The target is the universal stress protein UspA-related nucleotide-binding protein from Acidithiobacillaceae.

Target sequence: MFHRILLAADGSAASEAAVHEAFQLAQHSSEALHIVTVVDVYGAYYATPESIRFLQAEGHKLLQDLQTRAQSKGISVQTRLLETDVGGKHISDILLAEAERVQAQLIVVGSHGWRGMRKLLIGSVAQAVCQQAHCSVLVARS

Starting binder sequence: MARDPFDDPDFYEIELREADPDNPLLLAVKKSPRYKELKKRYGFELFLSEDGEVAAVAPDGRFIVFRLD

Modelled complex:
Amino acid sequence: MFHRILLAADGSAASEAAVHEAFQLAQHSSEALHIVTVVDVYGAYYATPESIRFLQAEGHKLLQDLQTRAQSKGISVQTRLLETDVGGKHISDILLAEAERVQAQLIVVGSHGWRGMRKLLIGSVAQAVCQQAHCSVLVARS
Amino acid sequence: MARDPFDDPDFYEIELREADPDNPLLLAVKKSPRYKELKKRYGFELFLSEDGEVAAVAPDGRFIVFRLD
Repeated sequence: MFHRILLAADGSAASEAAVHEAFQLAQHSSEALHIVTVVDVYGAYYATPESIRFLQAEGHKLLQDLQTRAQSKGISVQTRLLETDVGGKHISDILLAEAERVQAQLIVVGSHGWRGMRKLLIGSVAQAVCQQAHCSVLVARS
Repeated sequence: MARDPFDDPDFYEIELREADPDNPLLLAVKKSPRYKELKKRYGFELFLSEDGEVAAVAPDGRFIVFRLD
């Protein structure tokens, strides 16, 4: 089974499906589940320092909620808030770098749903992670 | 922040195909302990993407782009 799992969460419904999958898999893991969220602070043409702090606080609140929920199920977790930067890196690049840093065997992300006839619709972040990751990627169904 | 997929130009379709049964990556994944347990526990089946990646897909549509480590 997978033992080093990175969960990417953003508080959406698709993200909630990914949380559920990651928690199920982590119950069979000997290592901590890594939970990350990426805050887009550099989209900031419209951002003030106050709006950036709000986004950071919402990210920390999400991670704290997920940590509490994981602990109630006996799952050891490590959480990390990640931020975009002025270098213009995509959210997927940030997730991929974190997966390398923690030597993840599996990255868990959400999707927007299933289309019949063996077709899936996924967002650009999930697509880029699927294409570029050196480890397995689980795309959860919402 | 989720967008309606029909209004978002950044949405992608992944098309899955039945694999050539002799594909070397498919054969290697079939032998892996991780895939065998995923199939037994969750019913994953193997496909190839258009790009030649191995995808394990559960009956409920969740999927894993599978890589050997």

All structures and outcomes here are computed rather than measured, with each effect judged by comparing the scores of predicted interfaces.

Round 1. Binder V65, in the fourth strand, rests against target C130 and pairs its backbone with target V137. What does V65->T do?

Prediction: The variant is far inferior by the score, and the starting design remains the current lead. No reliable bound arrangement emerges, so new contacts cannot be read. Threonine has nearly the shape of valine but swaps a methyl for a hydroxyl, which suggests that a polar group so near the paired backbone is costly.

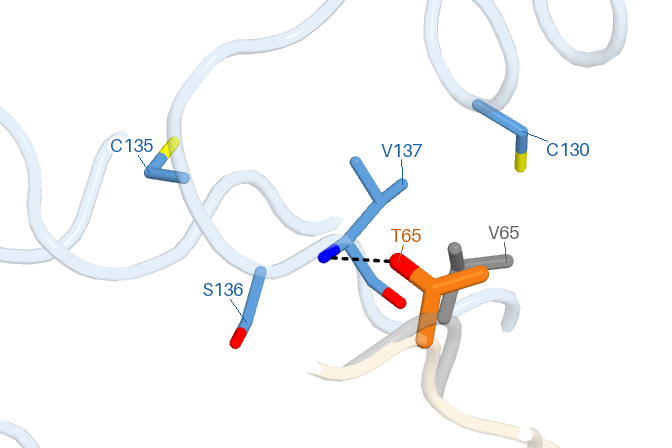
V65->T beside target C130, C135, S136 and V137, with the old side chain in gray, the new one in orange and target residues in blue. Dashes in these pictures mark polar contacts in a single prediction; a bond that most other predictions lack is treated as absent in the text.

Round 2. In the binder's first strand, Y12 pairs with the backbone of target I122 and lies against target S124 and Q127. How does Y12->F, which removes the hydroxyl, fare?

Prediction: Predicted affinity is about the same, and the change is not kept. F12 makes the same contacts, so the ring and backbone seem to do the work here.

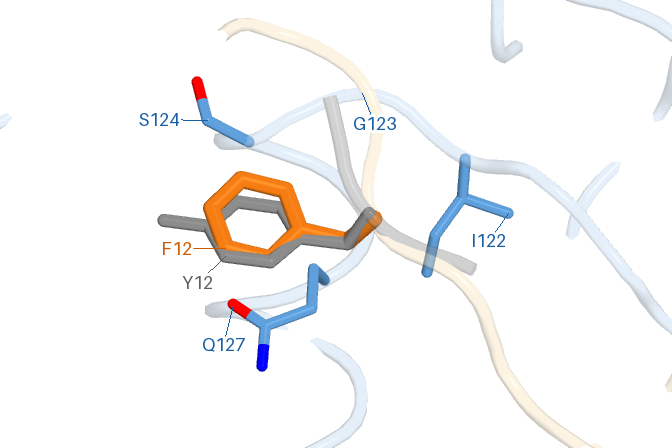
Y12->F with target I122, G123, S124 and Q127.

Round 3. Binder I64, in the fourth strand, leans on target L138. What follows when I64->L moves the branch point of the side chain?

Prediction: The score hardly moves, and I64 stays. L64 touches target V137 as well as L138. Elsewhere, binder Y42 gains a hydrogen bond to target E21 and binder V57 reaches target L120, while binder R62 stops packing against E21. Leucine appears to be an even trade for a hydrophobic residue of the same size.

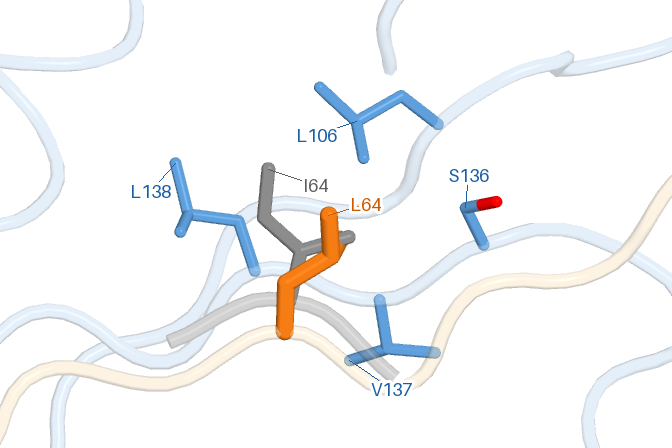
I64->L with target L106, S136, V137 and L138.

Round 4. Binder F11, in the loop before the first strand, sits against target H112. What is the effect of F11->I?

Prediction: This variant is level with the current lead and is set aside. I11 contacts target L121 in place of H112, and one packing contact may simply make up for the other.

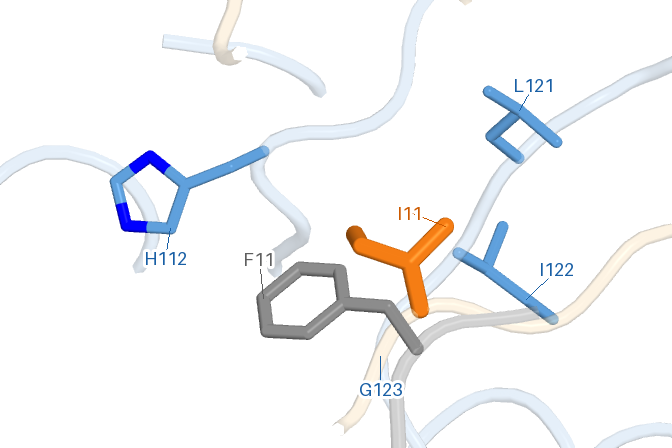
F11->I with target H112, L121, I122 and G123.

Round 5. Binder V65 touches target C130 and pairs with target V137. How does the design respond to a large aromatic residue there, V65->Y?

Prediction: Predicted affinity holds steady, and valine is retained. Y65 preserves both interactions, though binder R41 loses its hydrogen bond to target H28. There is evidently room for a ring. Unlike threonine, tyrosine carries its hydroxyl far from the backbone, which may be why it is tolerated.

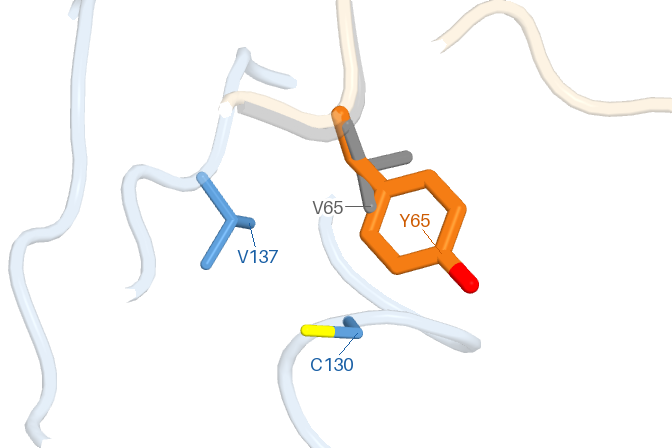
V65->Y with target C130 and V137.

Round 6. Back in the binder's opening loop, F11 lies against target H112. What happens when F11->Y adds a hydroxyl to the ring?

Prediction: It is neither superior nor inferior by the score, so F11 stays. Y11 trades H112 for target L121, as isoleucine does, and binder R67 loses a hydrogen bond to the backbone of target C135. The position seems to accept several bulky side chains.

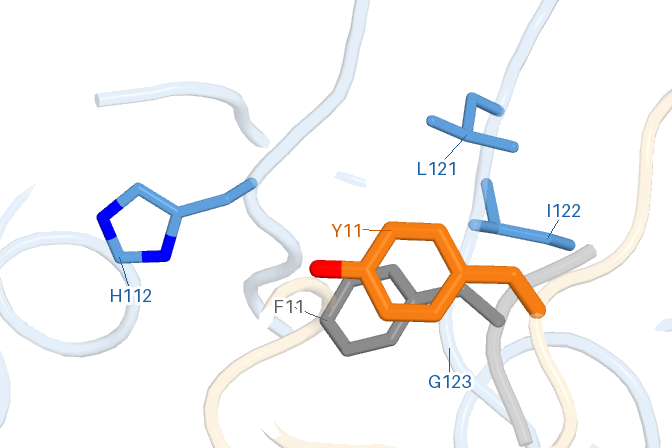
F11->Y with target H112, L121, I122 and G123.

Round 7. Binder D60, in the loop before the fourth strand, hydrogen-bonds through its backbone to target R141 and sits near the like charge of target E21. What does lengthening it with D60->E do?

Prediction: Predicted affinity falls, and the change is dropped. The binder can no longer be placed with confidence. A longer acid might worsen repulsion from target E21 or suit the turn less well, but no contacts are available to settle this.

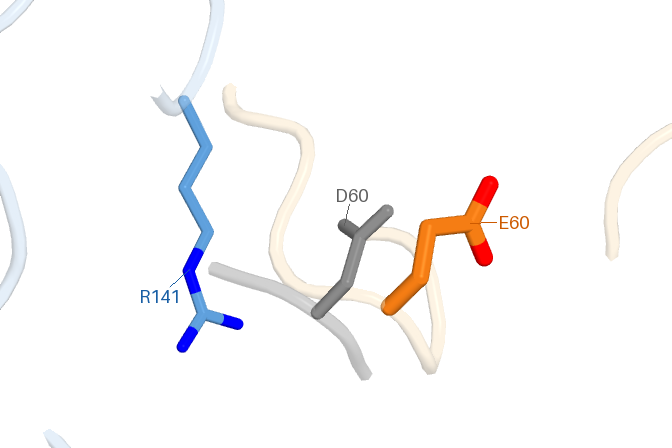
D60->E with target R141.

Round 8. Binder G61, at the start of the fourth strand, only grazes target W114, L120 and R141. What comes of giving it a ring with G61->F?

Prediction: The score is essentially unchanged, and glycine remains. F61 lies against target W114 and M117, and its backbone hydrogen-bonds to W114. Other contacts appear, including binder L16 with target W114, but binder F63 loses touch with target I122. The added packing may be offset by that loss or by giving up glycine's flexibility.

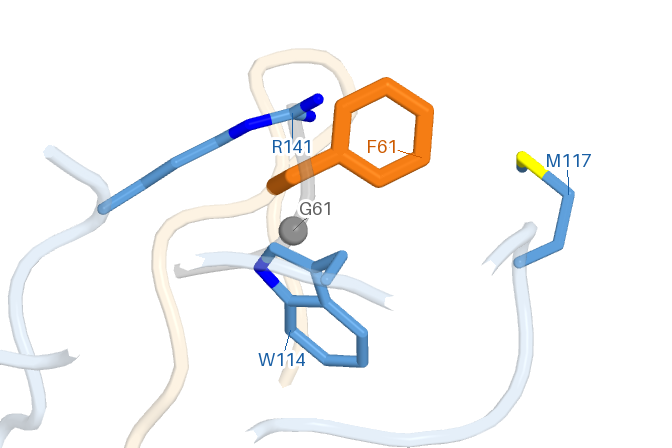
G61->F with target W114, M117 and R141.

Round 9. Binder I64 meets target L138 from the fourth strand. How does an aromatic replacement, I64->F, compare?

Prediction: By the score it is inferior to the current lead and is discarded. The modelled complex is too uncertain to show contacts. Since leucine is tolerated here, the likely difficulty is a rigid ring too large for the space beside target L138.

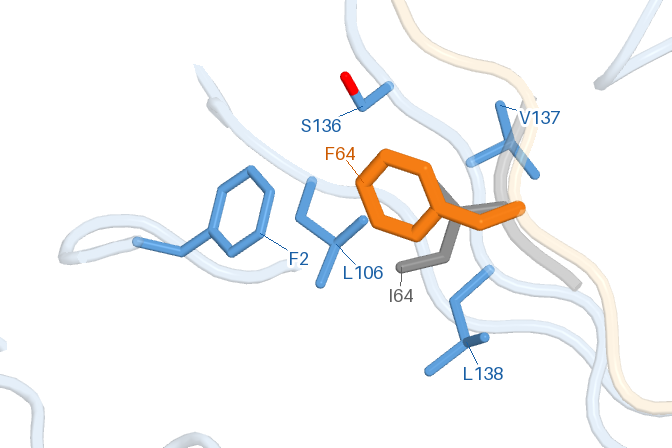
I64->F with target F2, L106, S136, V137 and L138.

Round 10. Binder L38, in the second helix, makes only glancing contact with target M1 and F2. What does L38->E bring?

Prediction: A fall in predicted affinity follows, with no dependable placement of the binder, and L38 is kept. Its light contacts do not explain the loss. Glutamate may put a charge in hydrophobic surroundings or disturb how the helix sits on the rest of the binder.

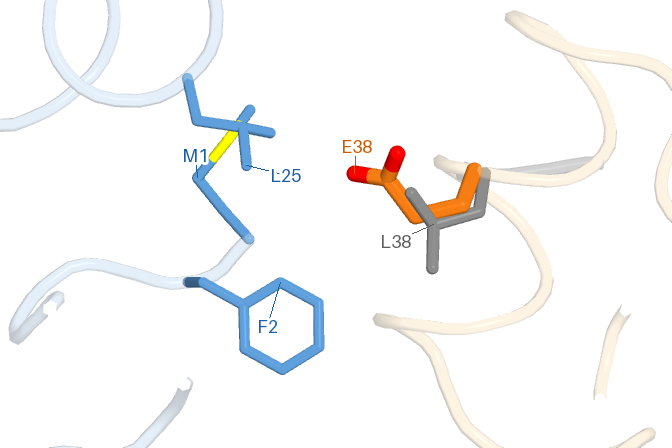
L38->E with target M1, F2 and L25.

Round 11. On the same helix, binder R34 hydrogen-bonds to target Q105 and the backbone of target M1, and lies along target M1, F2 and Q105. What is the result of R34->F?

Prediction: The design is inferior by the score and is not carried forward. How it would sit on the target is unclear. A phenylalanine side chain cannot make arginine's hydrogen bonds, so this site may need a polar group.

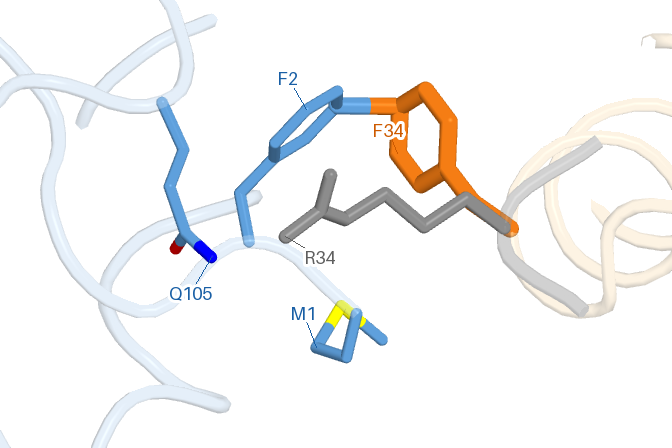
R34->F with target M1, F2 and Q105.

Round 12. Binder D10, in the opening loop, shares a backbone hydrogen bond with target S124. How does the hydrophobic change D10->L turn out?

Prediction: There is no real shift in predicted affinity, and the current lead stands. L10 loses that bond and only brushes target I122, G123 and S124. Meanwhile, binder P5 reaches target D10 and I91, and binder F6 reaches target V109. The loop may compensate by settling differently.

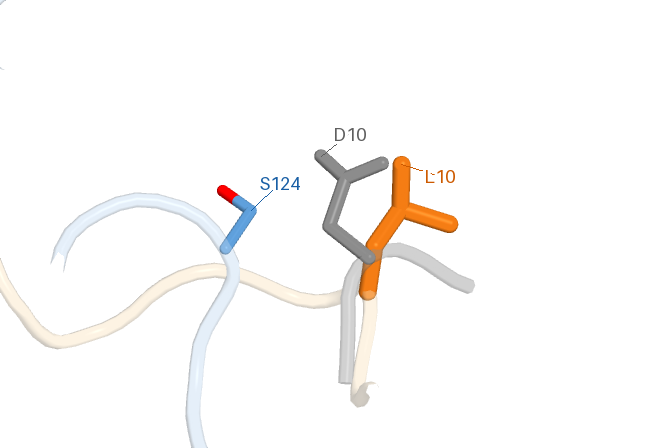
Binder D10->L with target S124.

Round 13. What if the same binder D10, with its backbone bond to target S124, becomes small and neutral through D10->S?

Prediction: The two designs score about alike, and aspartate stays. S10 also loses the bond and keeps only faint contact, while binder R67 gives up hydrogen bonds to the backbone of target A133 and C135. Together with the leucine result, this suggests that neither the charge nor the backbone bond at position 10 is essential.

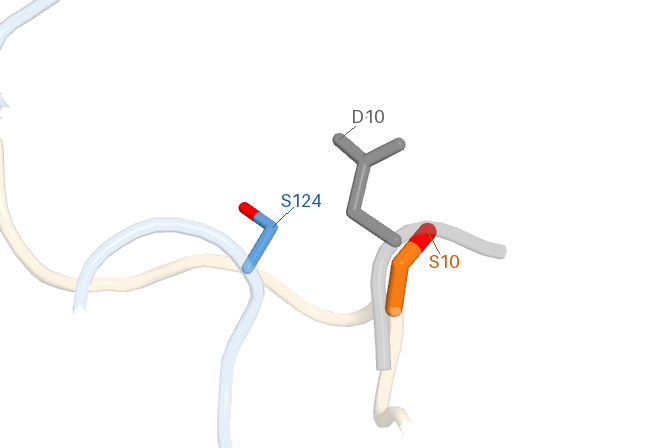
Binder D10->S with target S124.

Round 14. Binder R62, in the fourth strand, lies against target E21 and forms a salt bridge with it. What does R62->S do?

Prediction: Predicted affinity rises sharply, and this variant becomes the current lead. The salt bridge is gone, and S62 hydrogen-bonds to the backbone of target R141. Binder F11, I14 and L38 gain contacts with target G113, C130 and L25, respectively, while binder V65 leaves C130 and binder R41 loses its bond to target H28. A short polar side chain may let the strand seat more snugly, which could be worth more than a salt bridge from a long, flexible arginine.

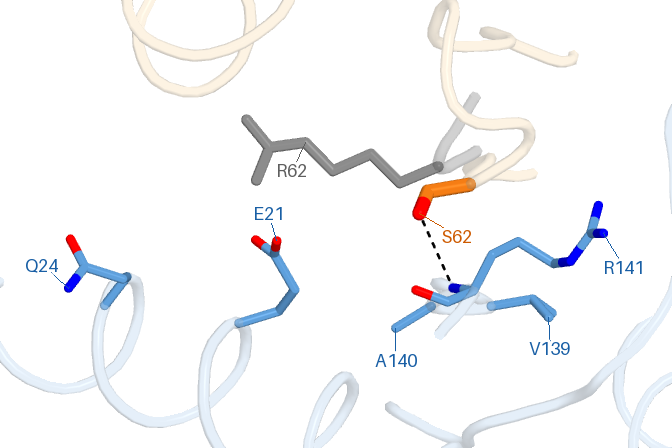
R62->S with target E21, Q24, V139, A140 and R141.

Round 15. In the current lead, binder V57 of the third strand nestles against target R115 and L120. How does V57->Q fare?

Prediction: It is inferior by the score, so valine remains. Q57 touches target M117 instead. Binder I14 and L16 lose their packing with target C130 and R118, respectively, and binder D60 comes near the like charge of target E21, although some contacts are gained elsewhere. A compact hydrophobic residue probably fits beside target L120 better than a longer polar one.

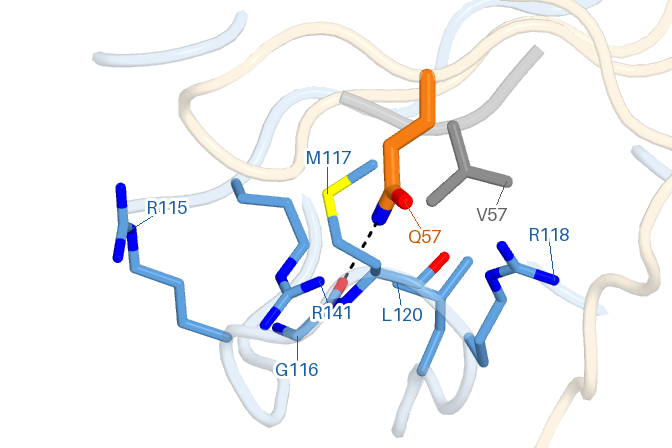
V57->Q with target R115, G116, M117, R118, L120 and R141.

Round 16. Binder I64 still rests on target L138. What happens when I64->V trims it by one carbon?

Prediction: The variant is superior by the score and takes over as the current lead, with S62 retained. V64 keeps the contact with target L138, and binder L16 gains one with target K119. The contacts say little about why. With leucine neutral and phenylalanine unfavorable in the starting design, a reasonable inference is that space here is tight.

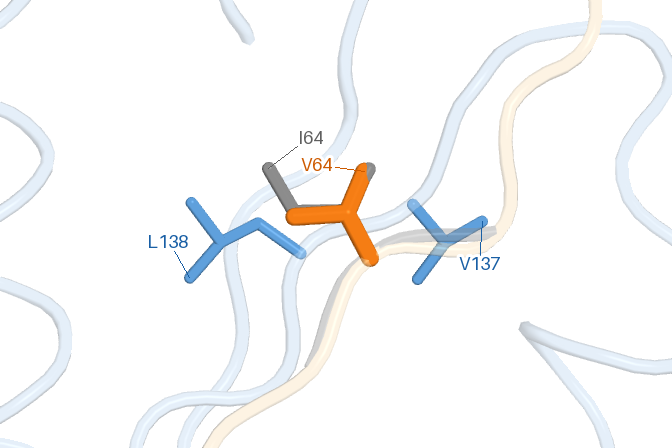
I64->V with target V137 and L138.

Round 17. Binder R34, in the second helix, now hydrogen-bonds to the backbone of target M1 and touches target M1, F2 and Q105. What does reversing its charge with R34->E do?

Prediction: Predicted affinity rises, and the change joins S62 and V64 in the current lead. E34 also bonds to the M1 backbone and contacts M1 and F2, but leaves Q105. Binder E37 gains contact with target H28. The opening loop shifts too, with binder F6 trading target V109 and G110 for I91. Arginine and glutamate can both offer a hydrogen bond that phenylalanine cannot, and the acid may better suit the positive amino terminus of the target chain as modelled.

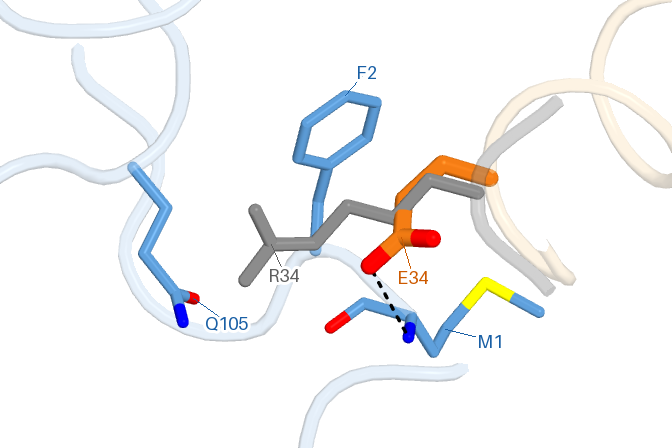
R34->E with target M1, F2 and Q105.

Round 18. Binder F66, in the fourth strand, presses against target F2. What is the effect of F66->L?

Prediction: Predicted affinity falls steeply, and the current lead is unchanged. L66 scarcely reaches target F2 and S136. Binder R41 gains a hydrogen bond to the backbone of target Q24, but binder D4 and F6 lose contact with target D10 and A8, respectively. Leucine probably lacks the reach and flat aromatic face needed to engage target F2.

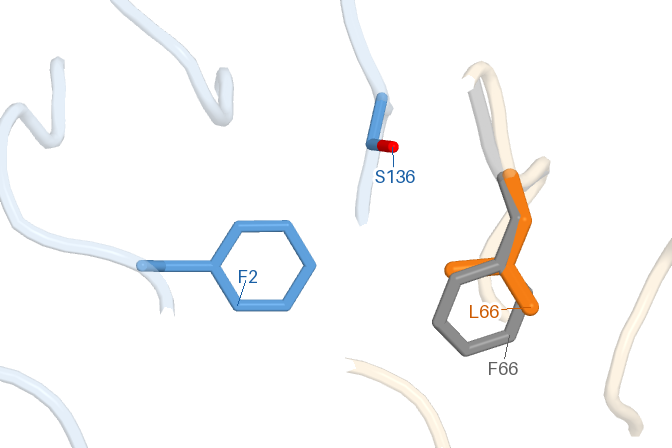
F66->L with target F2 and S136.

The best design overall is R34->E/R62->S/I64->V. It is far superior to the starting design by the score, and its interface is predicted with confidence.

Final binder sequence: MARDPFDDPDFYEIELREADPDNPLLLAVKKSPEYKELKKRYGFELFLSEDGEVAAVAPDGSFVVFRLD

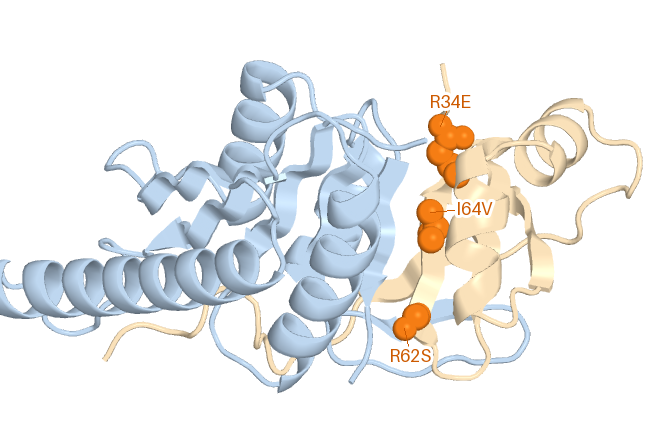
The whole final complex, with the target in pale blue, the binder in pale orange and the side chains that differ from the start as orange spheres.

For this target, the predictions favor a binder built on backbone pairing. Binder Y12, I14 and L16 pair with target I122, L120 and R118, while binder F63 and V65 pair with target V139 and V137. Hydrophobic side chains at binder 14 and 63 cover target I122 and C130, and binder R67 hydrogen-bonds to the target backbone at C130, A133 and C135. From the opening loop, binder F6 sits among target A8, I91, L95 and V125. The roles of these side chains rest on modelled contacts alone.

Around that framework, the predictions favor a small polar residue at binder position 62, compact valines at 57 and 64, and an aromatic ring at 66 facing target F2. On the second helix, they favor leucine at 38 and a hydrogen-bonding side chain at 34, with glutamate the best of those tried. Binder positions 10, 11, 12 and 61 tolerate the tested changes without gain, and 65 accepts valine or tyrosine.

The predictions argue against threonine at binder 65, glutamine at 57, glutamate at 38 or 60, phenylalanine at 34 or 64, and leucine at 66. They also disfavor keeping the long arginine at 62, despite its salt bridge, when serine can bond to the target's backbone instead.